# Reshaping a nanobody against a DUF3892 protein

A tryptophan on one strand of the target, a bacterial DUF3892 domain-containing protein, marks the site where this nanobody lays its CDR3 loop. All structures and binding outcomes here are computed, not measured.

Target sequence: MTTTHQVTCHTPDNNDADRRIQGLGGPDGGGWYQPLDYLIAGIESGAYKLWTVSPDGKSVWIVVAQRPNGRKYLKTDPDGVEPNNLLALRRCQ

Starting nanobody: QVQLQESGGGLVQPGGSLRLSCAASGFTFSGYFDSWVRQAPGEGREWVSTIDLSFGSTYYADSVKGRFTIARDNVKNTLYLLMDSLKSDDTAVYYCARTGDDSPAFKYWGQGTQVTVSS

Backbone model:
């Protein structure tokens, strides 16, 4: 059974234009934070799914995406235009 | 039963160094990421560092970059945190932590080891 977990914060990676994010965090288990590669591995293995609330108030899935150069990153995007709502999240403490 | 046990904490002067250890027992967990998390008095938990055992990649909170080094001895099944240039803001209980197979949230925690940096 695949669990789902809310993401509520991010840490930016201003020096990595392909990924733009160092890691994400959320409230479950009293609060968690994990680096991006950890989360990518968990999503790709099917261990869990991540979601967040976009600026328009809708719940959206977080998915693994790949740049043309092959580098993987995370974004929101079930349908349509690709806004990266993860950058709109507050910074993790 | 899964057990994590931290050790190596203590009282140290600013600018000092410590090495924390975390011994794991009770499972051959296939997780490839181990973490250090700390909690200062009256504060929430703060992620400190993670190591990816498969590729050797290391990750650090901005507050500790350049001062702390995470490492793992796979033969001893022991996780380390080497702390240099310690500051009063580093005073906290330090925990090693590991997720379960099905969540980004930490499931397994050690008992913690106290690090106190004071003049």
């Amino acid at each position: 059974m695949t669990t789902t977990h809310q993401v509520t914060c991010h840490t930016p990676d201003n020096n990595d234009a392909d990924r733009r994010i160092q890691g994400l965090g959320g409230p479950d288990g009293g609060g968690w934070y994990q680096p991006l590669d950890y989360l990518i591995a968990g999503i790709e293995s099917g261990a869990y799914k991540l979601w967040t609330v976009s600026p328009d108030g809708k719940s959206v899935w977080i998915v693994v995406a790949q740049r043309p150069n092959g580098r993987k990153y995370l974004k929101t995007d079930p349908d349509g235009v690709e806004p990266n709502n993860l950058l709109a999240l507050r910074r993790c403490q | 039963q899964v057990q994590l046990q931290e050790s190596g904490g203590g009282l140290v002067q600013p600018g000092g160094s410590l090495r924390l250890s975390c011994a794991a027992s009770g499972f051959t967990f296939s997780g490839y990421f181990d973490s250090w998390v700390r909690q200062a008095p009256g504060e929430g938990r703060e992620w400190v560092s993670t190591i990816d055992l498969s590729f050797g990649s290391t990750y650090y909170a901005d507050s500790v970059k350049g001062r702390f080094t995470i490492a793992r001895d796979n033969v001893k099944n022991t996780l380390y945190l080497l702390m240099d240039s310690l500051k009063s803001d580093d005073t906290a209980v330090y925990y090693c932590a590991r997720t379960g197979d099905d969540s980004p949230a930490f499931k397994y925690w050690g008992q913690g080891t106290q690090v106190t940096v004071s003049s």

Numbering runs sequentially along each chain, not by an antibody scheme. Each trial edits the baseline, the best nanobody so far.

## Trial 1

In CDR3, Pro104 touches target His5, Trp32 and Tyr48 and hydrogen-bonds through its backbone to Gln34, while Ala105 meets target Asp28 and Trp32. With proline 104 to valine and alanine 105 to phenylalanine, is predicted binding tighter, looser or the same?

Looser. No reliable pose emerges, perhaps because the loop loses proline's rigidity or cannot fit phenylalanine.

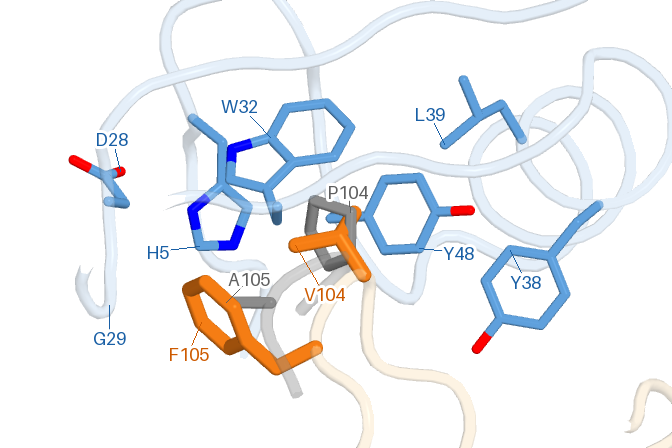
Proline 104 to valine and alanine 105 to phenylalanine near target His5 and Trp32, with old side chains gray, new ones orange and the target's residues blue. Dashes in these pictures mark polar contacts in a single prediction; some don't hold up in repeat predictions, and the text doesn't count them.

## Trial 2

In CDR2, Thr50 and Tyr59 rest on target Pro35, and Tyr59 also hydrogen-bonds to target Asp37. Does threonine 50 to valine with tyrosine 59 to tryptophan raise predicted binding?

It doesn't; it lowers it. The binder's placement becomes uncertain. The lost hydroxyls or the larger ring could be responsible.

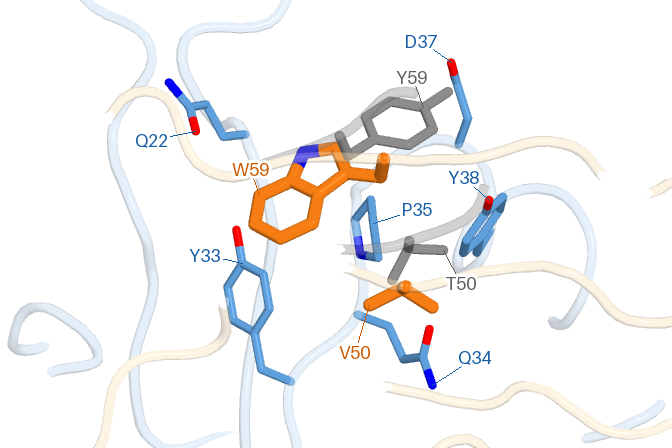
Threonine 50 to valine and tyrosine 59 to tryptophan near target Pro35 and Asp37.

## Trial 3

Phe33 in CDR1 lies against Asp37 and Tyr38 on a target helix, and Phe106 in CDR3 against target Gln34. Would phenylalanine 33 to leucine with phenylalanine 106 to histidine make a stronger or weaker binder?

Weaker, by prediction. No dependable structure shows why, though both edits reduce nonpolar surface.

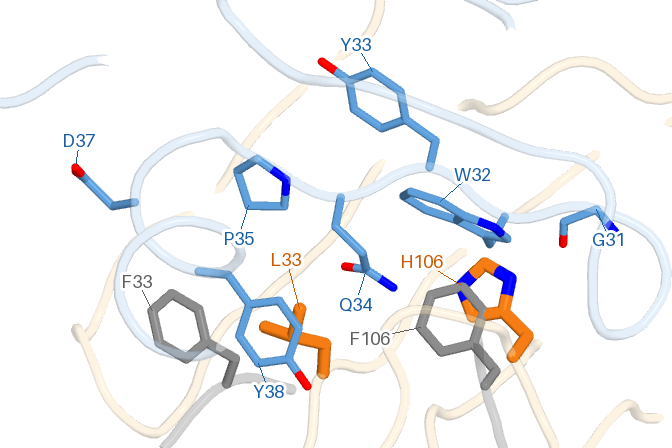
Phenylalanine 33 to leucine and phenylalanine 106 to histidine near target Gln34 and Tyr38.

## Trial 4

Binder Thr50 touches target Pro35, while binder Pro104 sits among the target's aromatic rings. Is it true that threonine 50 to phenylalanine with proline 104 to asparagine boosts affinity?

False; predicted affinity goes down. The complex cannot be modelled with confidence. Crowding at 50 or a floppier CDR3 is plausible.

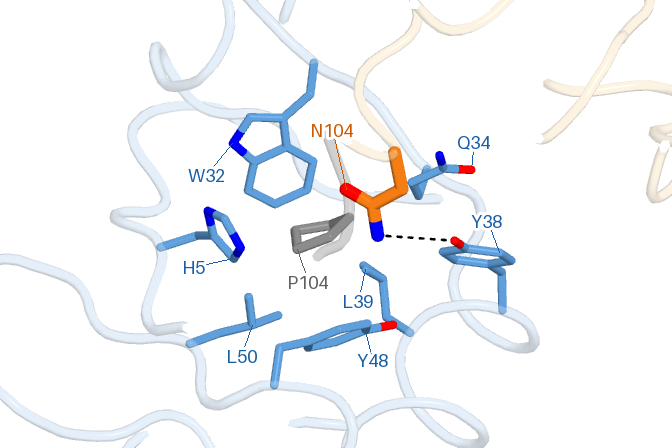
Proline 104 to asparagine near target His5, Trp32 and Tyr48.

## Trial 5

Binder Tyr59 contacts target Pro35 and Asp37, while Ser103 in CDR3 only grazes target His5, Tyr38 and Tyr48. What is the verdict on tyrosine 59 to valine with serine 103 to histidine: tighter, looser or the same?

Looser, as modelled. The new contacts are unclear, but valine may lack tyrosine's reach, or histidine may crowd the loop.

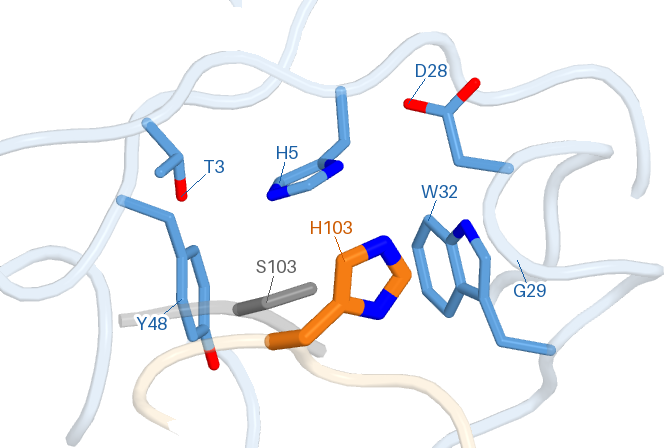
Serine 103 to histidine near target His5 and Tyr48.

## Trial 6

Binder Phe33 leans on target Asp37 and Tyr38, and binder Ala105 on target Asp28 and Trp32. Does phenylalanine 33 to tyrosine with alanine 105 to proline raise binding?

It doesn't; computed binding falls. No trustworthy pose results, possibly because consecutive prolines distort CDR3.

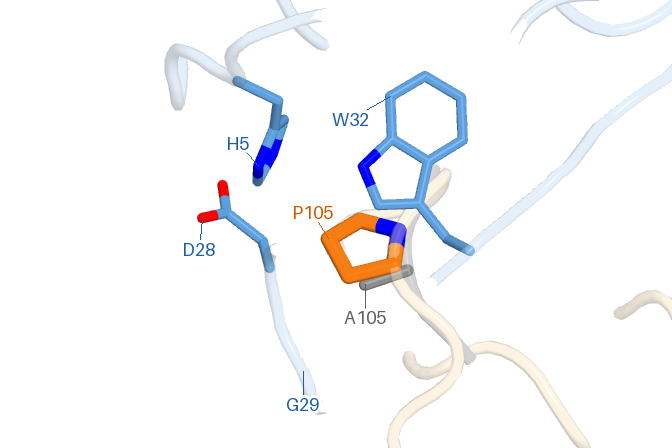
Alanine 105 to proline near target Asp28 and Trp32.

## Trial 7

Binder Tyr59 covers target Pro35 and hydrogen-bonds to Asp37. If tyrosine 59 to serine is the only edit, is the binder stronger or weaker?

Weaker in the prediction, so the starting design remains the baseline. The binding geometry is uncertain, but serine probably cannot replace the ring or hold its hydroxyl as far out.

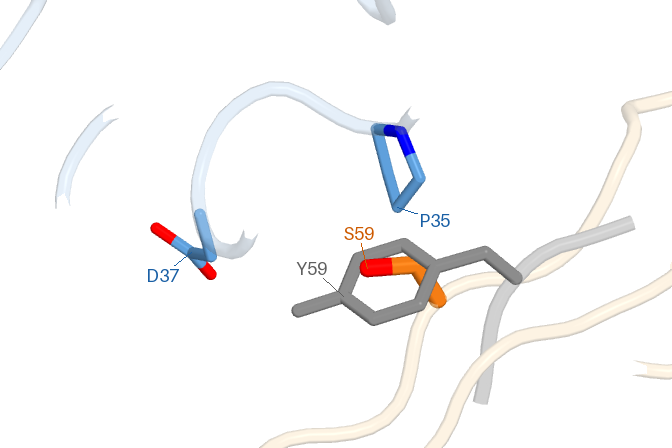
Tyrosine 59 to serine near target Pro35 and Asp37.

## Trial 8

Binder Phe106 rests against target Gln34. True or false: phenylalanine 106 to tryptophan boosts affinity?

True, predicted affinity goes up, and the edit joins the baseline. Trp106 lies against target Trp32 and Tyr33 instead, where its broader ring likely buries more of this aromatic strand.

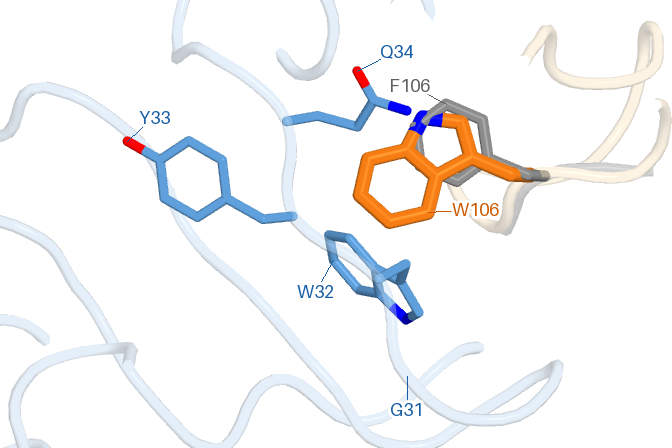
Phenylalanine 106 to tryptophan near target Trp32, Tyr33 and Gln34.

## Trial 9

Binder Phe33 now touches target Pro35 and Tyr38, and Thr99 in CDR3 hydrogen-bonds to that tyrosine. Does phenylalanine 33 to glutamine with threonine 99 to isoleucine leave binding tighter, looser or the same?

Looser, by computation. Both new residues touch target Tyr38, and Gln33 bonds to target Gln34. That apparently fails to repay the hydrogen bonds lost from binder positions 59, 99 and 103.

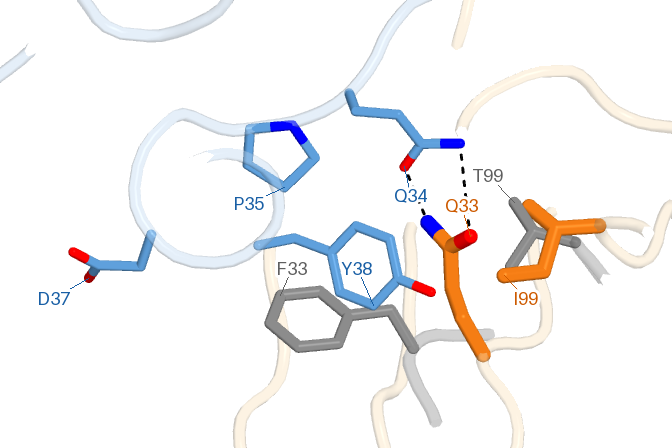
Phenylalanine 33 to glutamine and threonine 99 to isoleucine near target Gln34 and Tyr38.

## Trial 10

The backbone of binder Ser103 hydrogen-bonds to target Tyr38. Does serine 103 to phenylalanine raise binding?

It doesn't; predicted binding drops sharply. Phe103 presses against target Tyr38 and Tyr48, and its backbone bond switches to target His5. Despite the added contact, the ring probably pushes the loop out of position.

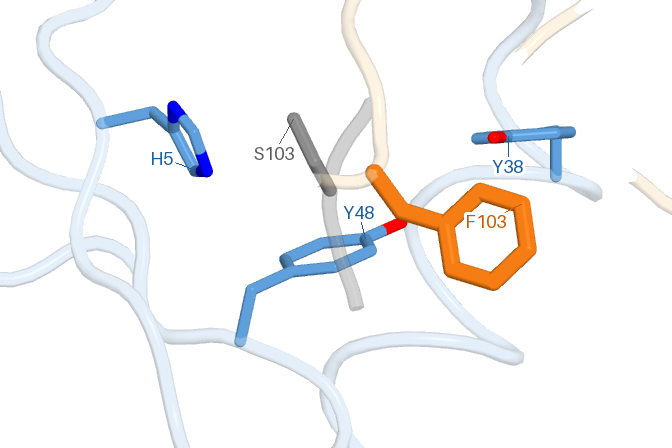
Serine 103 to phenylalanine near target His5, Tyr38 and Tyr48.

## Trial 11

Binder Phe33 sits on target Pro35 and Tyr38. Would phenylalanine 33 to tyrosine give a stronger or weaker binder?

Neither; predicted binding is comparable, and the baseline stands. The new ring keeps target Tyr38 but leaves Pro35, and its hydroxyl finds no evident partner.

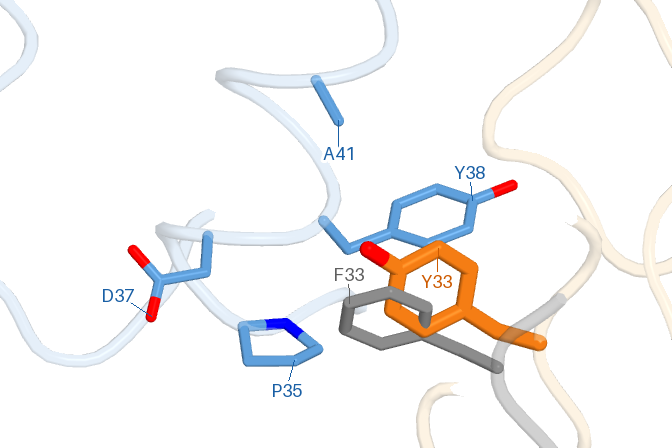
Phenylalanine 33 to tyrosine near target Pro35 and Tyr38.

## Trial 12

Binder Ser103 bonds through its backbone to target Tyr38, and binder Trp106 covers target Trp32 and Tyr33. Is it true that serine 103 to aspartate with tryptophan 106 to tyrosine boosts affinity?

False; modelled affinity goes down. Asp103 adds a hydrogen bond to target His5, and Tyr106 one to the backbone of target Tyr33. However, binder Tyr59 and Thr99 lose theirs and Thr50 leaves target Pro35, which may outweigh the gains.

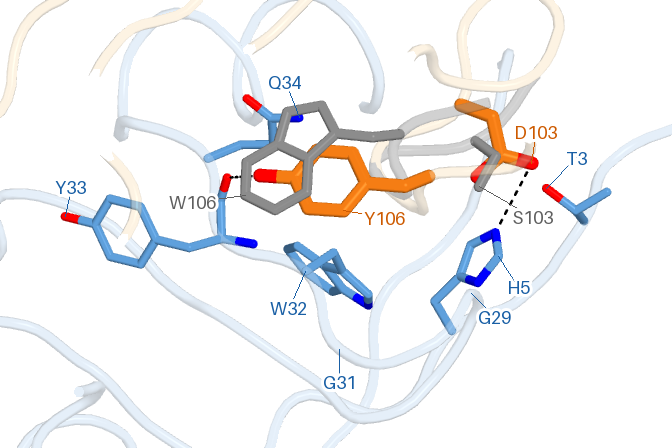
Serine 103 to aspartate and tryptophan 106 to tyrosine near target His5, Trp32 and Tyr33.

## Trial 13

Binder Ala105 touches target Asp28 and Trp32, while binder Trp106 meets target Trp32 and Tyr33. With alanine 105 to leucine and tryptophan 106 to tyrosine, is binding tighter, looser or the same?

Tighter, as predicted, and both edits enter the baseline. Leu105 also reaches target His5, probably filling space that alanine leaves open. Tyr106 stays on target Trp32 and bonds to the backbone of target Tyr33. Framework Glu46 and Trp47 gain contacts, although binder Tyr59 and Asp102 lose hydrogen bonds.

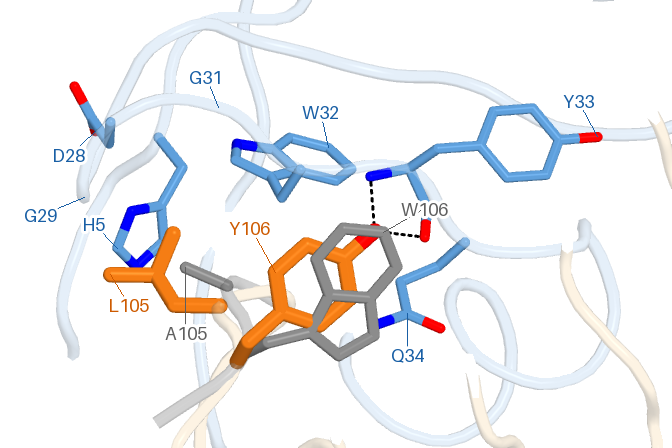
Alanine 105 to leucine and tryptophan 106 to tyrosine near target His5, Trp32 and Tyr33.

## Trial 14

Binder Tyr106 touches target Trp32 and hydrogen-bonds to the backbone of target Tyr33. Does tyrosine 106 to phenylalanine raise predicted binding?

It doesn't; it lowers it. Phe106 lies against target Gly31 and Trp32 without that bond, suggesting that the hydroxyl helps anchor the ring.

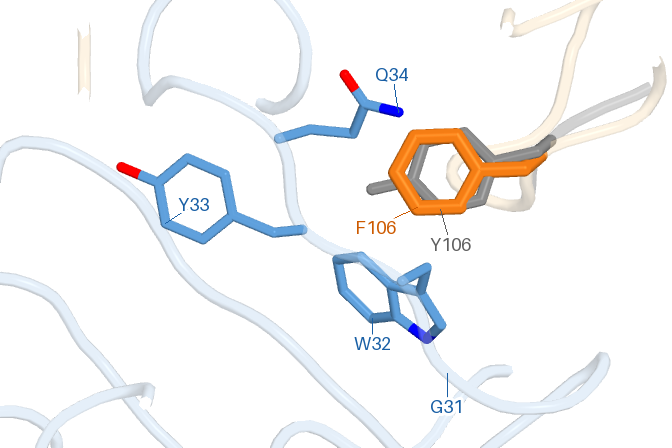
Tyrosine 106 to phenylalanine near target Gly31, Trp32 and Tyr33.

## Trial 15

Binder Leu105 spans target His5, Asp28 and Trp32. Would returning leucine 105 to alanine make the binder stronger or weaker?

Weaker, as computed. Alanine no longer reaches target His5, and binder Phe33, Glu46 and Trp47 lose contacts. Binder Tyr59 and Asp102 regain their hydrogen bonds, so the packing that comes with leucine seems worth more.

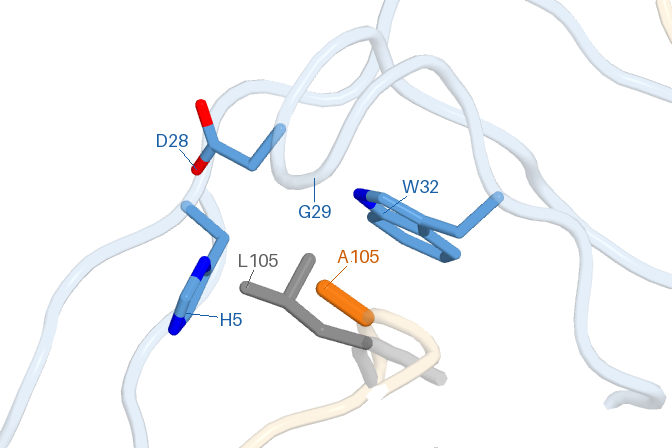
Leucine 105 to alanine near target His5, Asp28 and Trp32.

## Trial 16

In CDR3, the backbone of Gly100 bonds to target Tyr38, and Tyr106 bonds to the backbone of target Tyr33. True or false: glycine 100 to aspartate with tyrosine 106 to phenylalanine boosts affinity?

False; expected affinity goes down. Both bonds vanish, and Asp100 has no lasting target contact. Since Phe106 alone is unfavorable, aspartate's share is unclear.

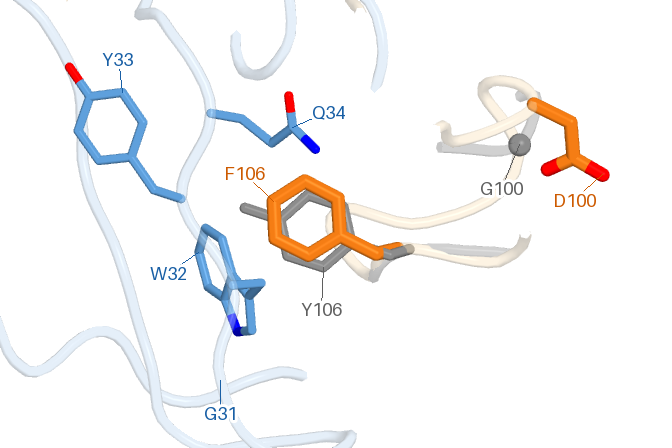
Glycine 100 to aspartate and tyrosine 106 to phenylalanine, shown with target Trp32 and Tyr33.

## Trial 17

In CDR1, Phe33 touches target Pro35 and Tyr38, while Asp34 makes no consistent target contact. What is the verdict on phenylalanine 33 to tyrosine with aspartate 34 to methionine: tighter, looser or the same?

Far tighter in the prediction, and both edits are kept. The contacts don't explain it, since binder Tyr33 has the same partners and Met34 gains none. Tyrosine alone is neutral on an earlier baseline, so methionine, or the pair together, may stabilize CDR1 from within.

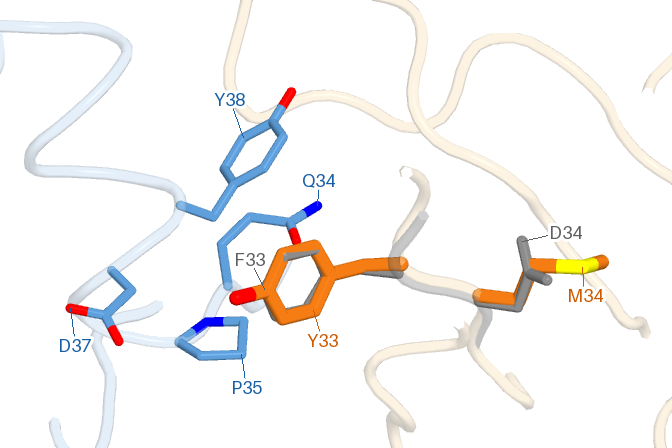
Phenylalanine 33 to tyrosine and aspartate 34 to methionine, shown with target Pro35 and Tyr38.

## Trial 18

Binder Ser103 still bonds through its backbone to target Tyr38. Does serine 103 to isoleucine raise binding?

It doesn't; modelled binding falls, and serine stays. The bond survives, but binder Leu105 loses target Gly29 and binder Asp62 stops packing against target Arg91. The branched side chain may shift the binder's seating.

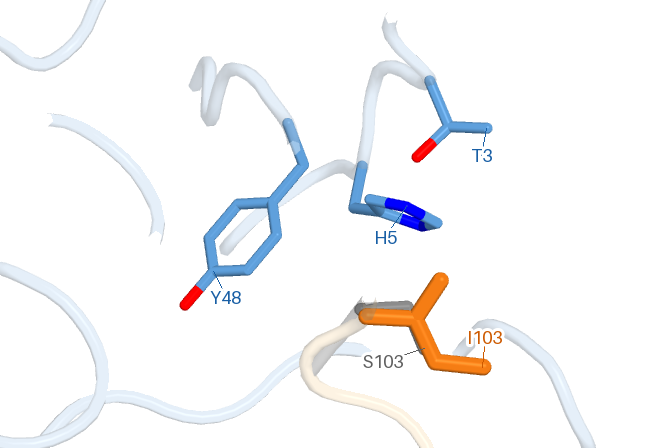
Serine 103 to isoleucine near target Thr3, His5 and Tyr48.

## What does this target want from a binder?

The best variant, from trial 17, carries Tyr33, Met34, Leu105 and Tyr106 and is predicted to bind far better than the start.

Final sequence: QVQLQESGGGLVQPGGSLRLSCAASGFTFSGYYMSWVRQAPGEGREWVSTIDLSFGSTYYADSVKGRFTIARDNVKNTLYLLMDSLKSDDTAVYYCARTGDDSPLYKYWGQGTQVTVSS

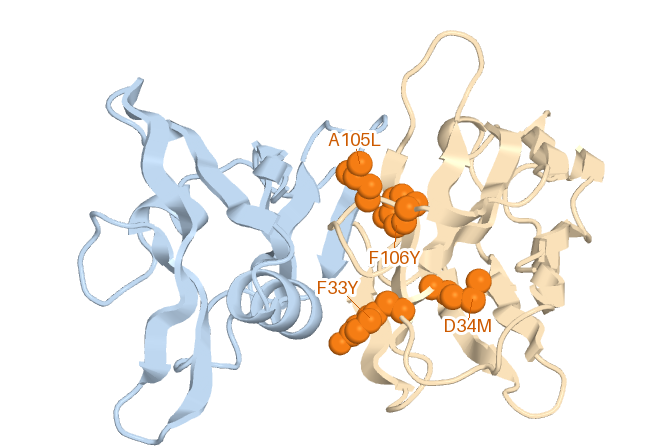
The final complex, with the target pale blue, the binder pale orange and side chains that differ from the start as orange spheres.

The predictions favor a CDR3 fitted around target Trp32: proline at 104, leucine at 105 to reach target His5, and at 106 an aromatic ring that can donate a hydrogen bond. Tyrosine and tryptophan each beat phenylalanine there.

Around target Pro35 and Tyr38, they favor aromatic rings at binder positions 33 and 59, with Tyr33 accompanied by Met34. Binder Thr50, Thr99 and Gly100 seem worth keeping, though, like Pro104, they are changed only in paired edits. The unedited framework adds contacts, with Arg45 on the target's glycine-rich loop, Trp47 on target Tyr33 and Asp62 in a salt bridge with target Arg91.

The predictions disfavor short side chains at binder position 59 and extra bulk at 103, where every variant lacking the small serine fares worse.